User: What chemical problem does this site on the M67 family peptidase from a Thorarchaeota archaeon pose for an 82-residue minibinder?

Target: MDVEEIVLTQNQIDALLAHAESWYPKECVALLFGHSATRRAIVSRMALMDNLAAARTTFAVKPEEQYRLLVEAEKRGDTMIGVFHSHPAPVRPSEKDLENMRLNPVVWIVASKSSGNWEYGSFILAQDDETNQIRTSIR

Starting binder: MEKMKDLLKEISKLEDKKLPESMFEEIEKAFEKSKPDGYSEETVNKAAEEFIKDNPDVDFTEEQKEFIRKLIKFLFVMALFQ

Co-folded model of the target and the binder:
Amino acid sequence: MDVEEIVLTQNQIDALLAHAESWYPKECVALLFGHSATRRAIVSRMALMDNLAAARTTFAVKPEEQYRLLVEAEKRGDTMIGVFHSHPAPVRPSEKDLENMRLNPVVWIVASKSSGNWEYGSFILAQDDETNQIRTSIR
Amino acid sequence: MEKMKDLLKEISKLEDKKLPESMFEEIEKAFEKSKPDGYSEETVNKAAEEFIKDNPDVDFTEEQKEFIRKLIKFLFVMALFQ
Repeated sequence: MDVEEIVLTQNQIDALLAHAESWYPKECVALLFGHSATRRAIVSRMALMDNLAAARTTFAVKPEEQYRLLVEAEKRGDTMIGVFHSHPAPVRPSEKDLENMRLNPVVWIVASKSSGNWEYGSFILAQDDETNQIRTSIR
Repeated sequence: MEKMKDLLKEISKLEDKKLPESMFEEIEKAFEKSKPDGYSEETVNKAAEEFIKDNPDVDFTEEQKEFIRKLIKFLFVMALFQ
């Protein structure tokens, strides 16, 4: 994915951080759906998922609901353009995140809580398998 | 511990598609072959086309071809939860 910016509304960011808080200190995941144009990824809908530990059992997330989310996004002309992920510091993709980014090379928003405050950054995988931070814009 | 094949069978019931059980295993193999390329619409389309090409004795309907593509896309996303 060749983008320099991911765009969310304040309500979307607030929902993502609230989702991360509800799972803290466990990691959380959300799927970001929308489209990209002019090197901008624009988030239109989100799916707030259960944590990865629960999802390691194949039935922690109802597969039919996840499948319907993907199909519904496609009907709207949207795709999965990003993944939101929280973990303990730092506010950068972990080595495990890099493995997942190779599998789903979309925008990754990484959030971490330090000293009681949530911080986040947005990243893409570069062509040499290094992460590049991109702009996170609120509209 | 659950297998991707079991997930595909569950999804197949939702779509009321009548695919042979052996095809779910082959779809999973097509996904595994495409994993190094990473998720994209192009990767999903190529993997589905390769799967169909590898089964020349089967006349897939357009609905079945689209279903195969959707299943491969779904497997990429579900792999995040493995």

Advisor: The site mixes nonpolar side chains with charged and polar ones, so a binder has to cover greasy surface while accommodating groups that need water or a partner. The starting design approaches mainly through helices 1 and 4. All structures and binding effects here are computed, not measured.

User: What does I11V do in helix 1?

Advisor: Predicted affinity rises. Binder Ile11 lies against target Tyr67, and valine keeps that contact while adding target Pro63. Being one carbon shorter may let the helix settle more snugly. I11V is carried forward.

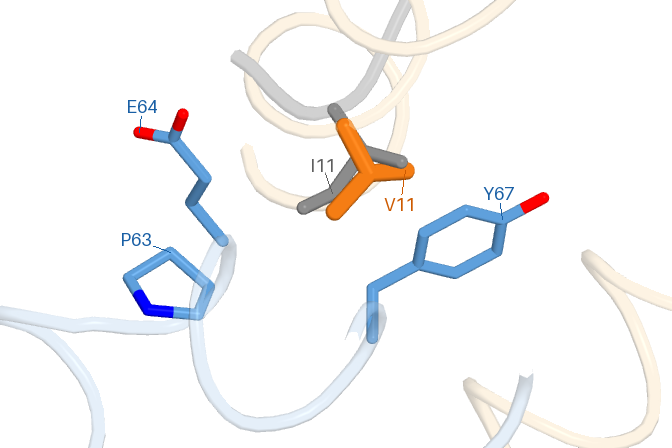
I11V by target Pro63, Glu64 and Tyr67, with the old side chain gray, the new orange and target residues blue. The close-ups each come from a single predicted structure, whose polar contacts are dashed; a bond that most other predictions lack is treated as absent in the text.

User: And F74M, in helix 4?

Advisor: It lowers predicted affinity. Binder Phe74 touches target Pro63, Gln66, Tyr67 and Leu70, whereas the methionine variant cannot be placed reliably. A flexible chain probably substitutes poorly for a broad, rigid ring.

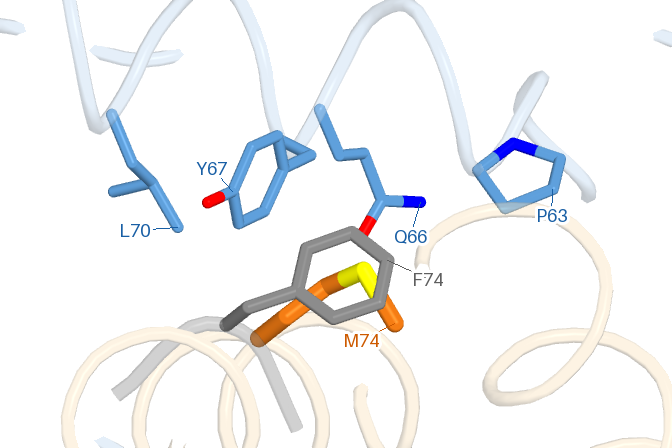
F74M with target Pro63, Gln66, Tyr67 and Leu70.

User: What about F76E/V77A?

Advisor: Predicted affinity falls sharply. Binder Phe76 makes a backbone hydrogen bond to target Asn104, and Val77 meets target Gln66, Leu70 and Met80. The variant's pose is uncertain. Added charge and lost nonpolar bulk could each be responsible.

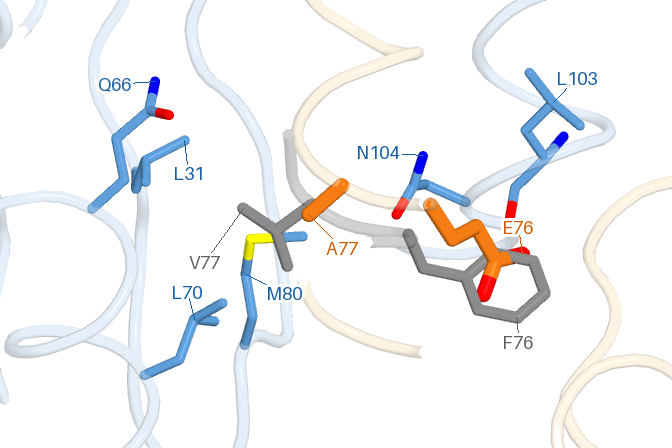
F76E/V77A near target Leu70, Met80, Leu103 and Asn104.

User: How does F74I fare?

Advisor: Predicted affinity falls, and no dependable pose emerges. Isoleucine, like methionine, is hydrophobic, so the target patch from Pro63 to Leu70 seems to need the ring's size or shape too.

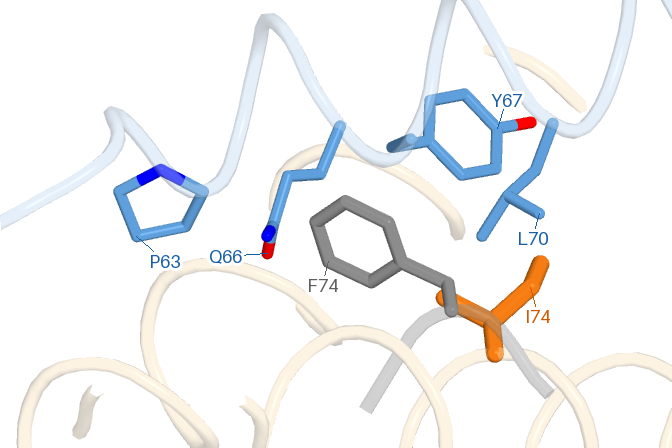
F74I with target Pro63, Gln66, Tyr67 and Leu70.

User: And R69Y/F81G?

Advisor: The pair brings a large fall in predicted affinity. Binder Arg69 forms a salt bridge with target Glu74, while Phe81 rests against target Val29, Met49 and Phe59. The new complex is poorly defined, but tyrosine lacks the charge and glycine the ring, so either loss could matter.

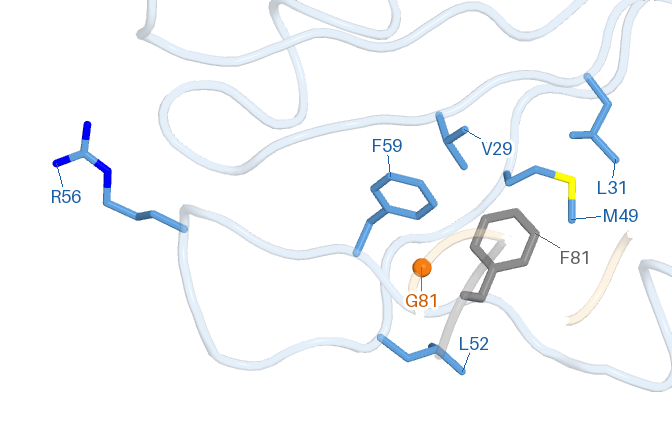
F81G near target Val29, Met49 and Phe59.

User: What happens with L14W/K35Y?

Advisor: Predicted affinity drops steeply. Binder Leu14 fits against target Glu64, Tyr67 and Arg68, and Lys35 in helix 2 touches target Leu103. Either new ring might crowd its surroundings, though the pose is too uncertain to tell.

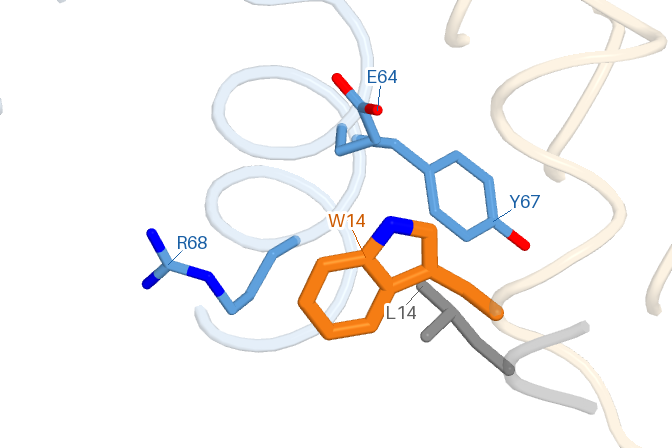
L14W beside target Glu64, Tyr67 and Arg68.

User: And K35A/M78W?

Advisor: Here predicted affinity rises. Binder Ala35 only grazes target Leu103, which lysine contacted. Met78 touched target Phe59, Pro63 and Gln66; tryptophan keeps just Gln66, which binder Phe81 now also reaches. These contacts do not clearly explain the gain or assign it to either substitution. Both join the best design so far.

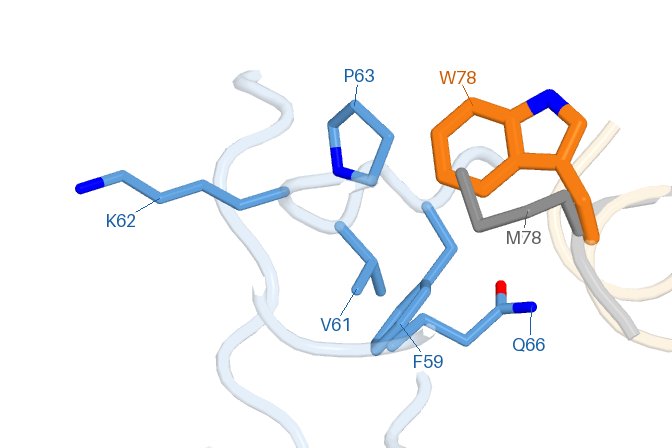
M78W near target Phe59, Pro63 and Gln66.

User: What does A35H do?

Advisor: Predicted affinity falls. Histidine restores the contact with target Leu103 that alanine nearly lacks, so more contact is not automatically better. Perhaps a polar ring suits this nonpolar neighbor poorly. Binder Ala35 stays.

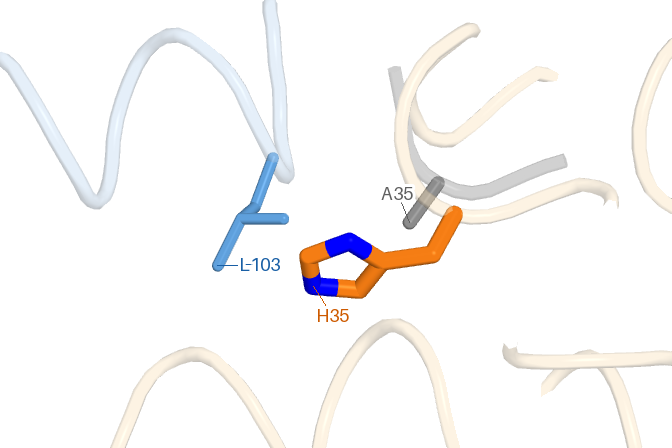
A35H beside target Leu103.

User: And E15K, in the loop after helix 1?

Advisor: That reversal of charge lowers predicted affinity. Binder Glu15 both touches target Tyr67 and hydrogen-bonds to it, while lysine only touches it. Losing the bond probably outweighs the relief of a like-charge approach elsewhere, between binder Glu66 and target Glu74.

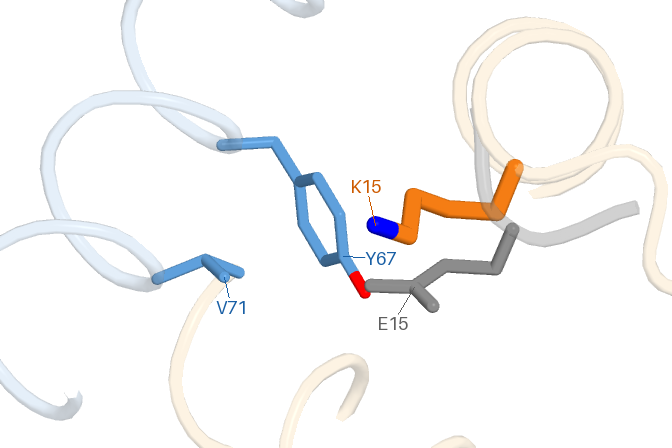
E15K with target Tyr67 and Val71.

User: What about F31K/A79P?

Advisor: Predicted affinity falls a long way, leaving no trustworthy pose. Binder Phe31 leans on target Leu103, which Ala79 just brushes. Lysine puts charge at a nonpolar contact and proline can disrupt helix 4, so either is a plausible cause.

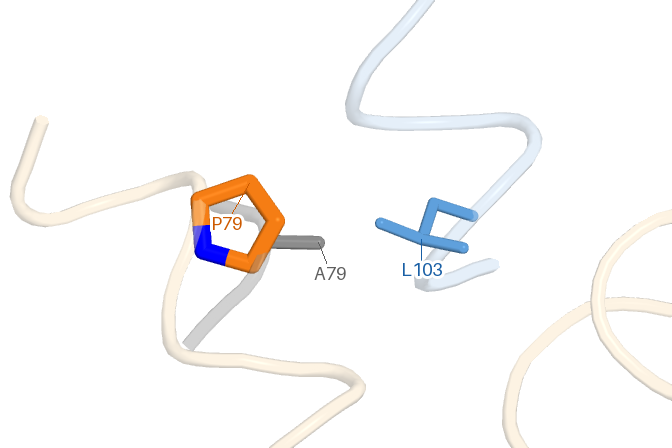
A79P beside target Leu103.

User: And F74Q/V77L?

Advisor: There is a steep fall in predicted affinity. Binder Phe74 has its ring contacts and a backbone hydrogen bond to target Gln66, and Val77 sits against target Leu70 and Met80. The variant's placement is unclear. Losing the ring fits the earlier results at binder position 74, but the larger leucine may contribute.

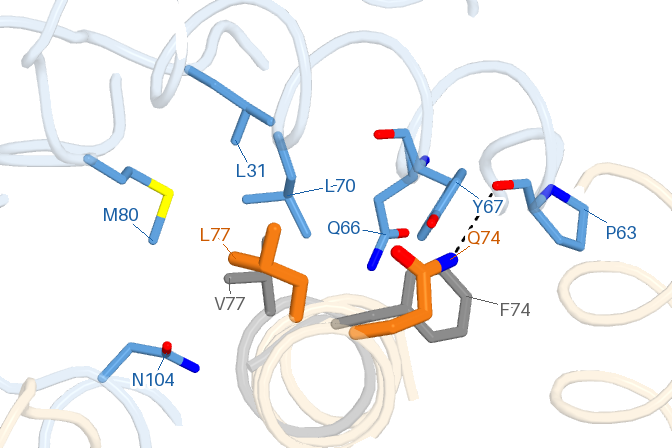
F74Q/V77L near target Pro63, Gln66, Tyr67, Leu70 and Met80.

User: How about V11Y/A79V?

Advisor: Predicted affinity falls heavily. Both substitutions add bulk, where binder Val11 meets target Pro63 and Tyr67 and where Ala79 skims target Leu103. Crowding would agree with valine's advantage over isoleucine at position 11, but the pose is unresolved and neither change is isolated.

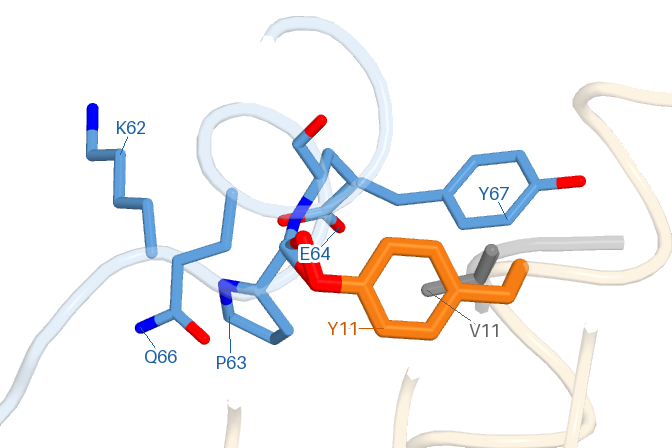
V11Y near target Pro63, Glu64 and Tyr67.

User: And G38A/Y39W, in the loop after helix 2?

Advisor: Together they cut predicted affinity sharply. Binder Gly38 lightly touches target Arg102, Leu103 and Pro105. Tyr39 contacts target Asn104 and shares a backbone-to-backbone hydrogen bond with Leu103. No reliable pose remains; the loop may need glycine's flexibility or lack room for tryptophan.

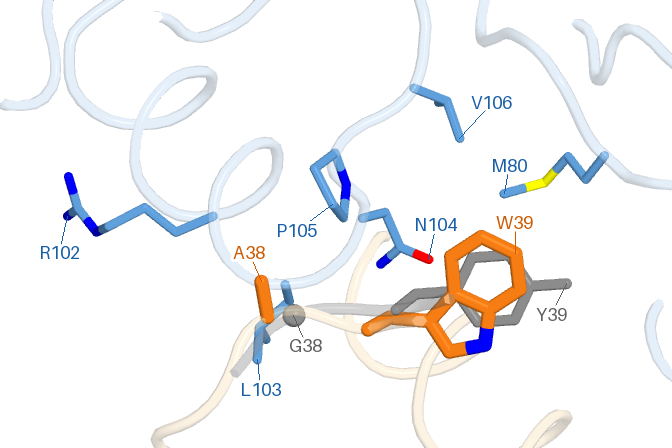
G38A/Y39W along target Arg102 to Val106.

User: What does K17I do?

Advisor: It raises predicted affinity. Neither lysine nor isoleucine at this binder loop position makes lasting contact with the target. Elsewhere, binder Tyr39 gains target Val106 and binder Leu80 loses target Asn100. The effect is presumably indirect, and the contacts leave it unexplained. K17I is kept.

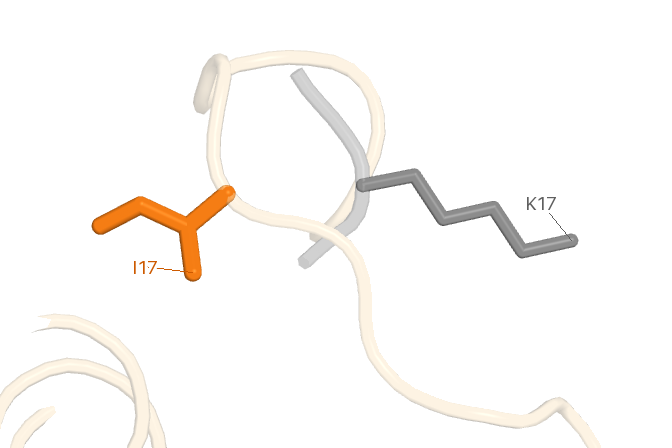
K17I, with the old binder laid onto the new pose and no target residue close enough to draw.

User: And F67L/F76Q?

Advisor: Predicted affinity falls greatly. Binder residue 67 hardly reaches target Tyr67 either way. Phe76 lies against target Leu103 and hydrogen-bonds through its backbone to Asn104, whereas glutamine merely grazes both, although binder Leu80 regains target Asn100. This points toward position 76, but F67L could also disturb the binder's fold.

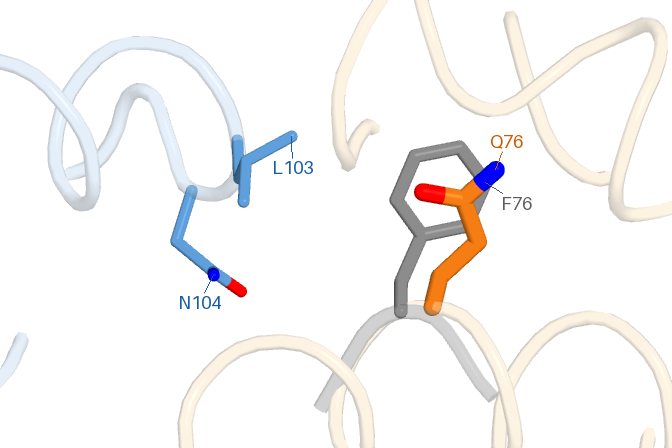
F76Q with target Leu103 and Asn104.

User: What about L7V/K70L?

Advisor: Predicted affinity rises. Binder Val7 keeps leucine's contact with target Pro63. At binder position 70, lysine touched target Tyr67, while leucine lies against target Glu74, perhaps along its carbon stem. Binder Leu80 recovers target Asn100, Tyr39 loses target Met80, and Trp78 loses target Val61 and Gln66. These mixed shifts single out neither substitution, and both are kept.

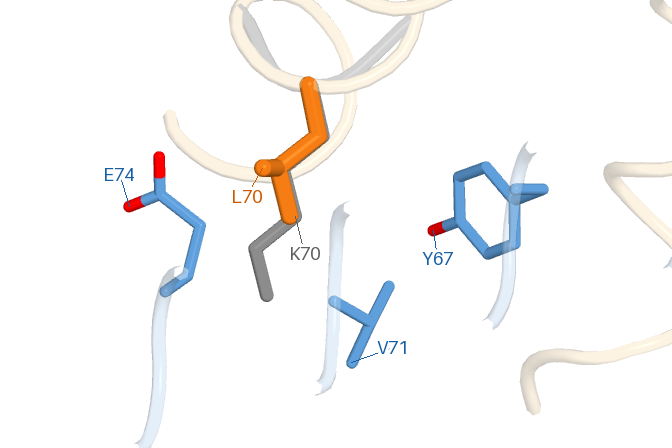
K70L near target Tyr67, Val71 and Glu74.

User: Which design is best overall?

Advisor: The one carrying L7V/I11V/K17I/K35A/K70L/M78W. Its predicted affinity is far above the starting design's, and its interface is modelled with confidence.

Final binder: MEKMKDVLKEVSKLEDIKLPESMFEEIEKAFEKSAPDGYSEETVNKAAEEFIKDNPDVDFTEEQKEFIRLLIKFLFVWALFQ

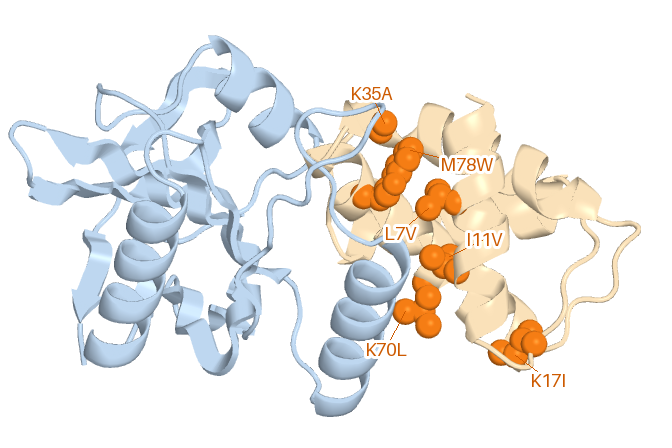
The final complex, with the target pale blue, the binder pale orange and changed side chains as orange spheres.

User: So what does this target want from a binder?

Advisor: The predictions favor a nonpolar face on helix 4. The clearest case is binder Phe74, whose ring spans target Pro63, Gln66, Tyr67 and Leu70. Binder Phe76 covers target Leu103, Val77 meets target Leu70 and Met80, and Phe81 reaches target Val29, Met49 and Phe59, though evidence for these comes from paired substitutions. Binder Trp78 and Leu80 extend that face to target Pro63 and Trp108, respectively.

Around it, they favor compact valine at binder position 11, alanine over histidine at 35, and Glu15 hydrogen-bonded to target Tyr67. The best design also retains the Gly38–Tyr39 loop, with its backbone bond to target Leu103, and its Arg69 and Lys73 form salt bridges with target Glu74.

The predictions argue against replacing the ring at binder position 74 or reversing the charge at 15. More tentatively, they disfavor polar residues at 76, proline in helix 4, and extra bulk at 11, 14, 38, 39 or 79.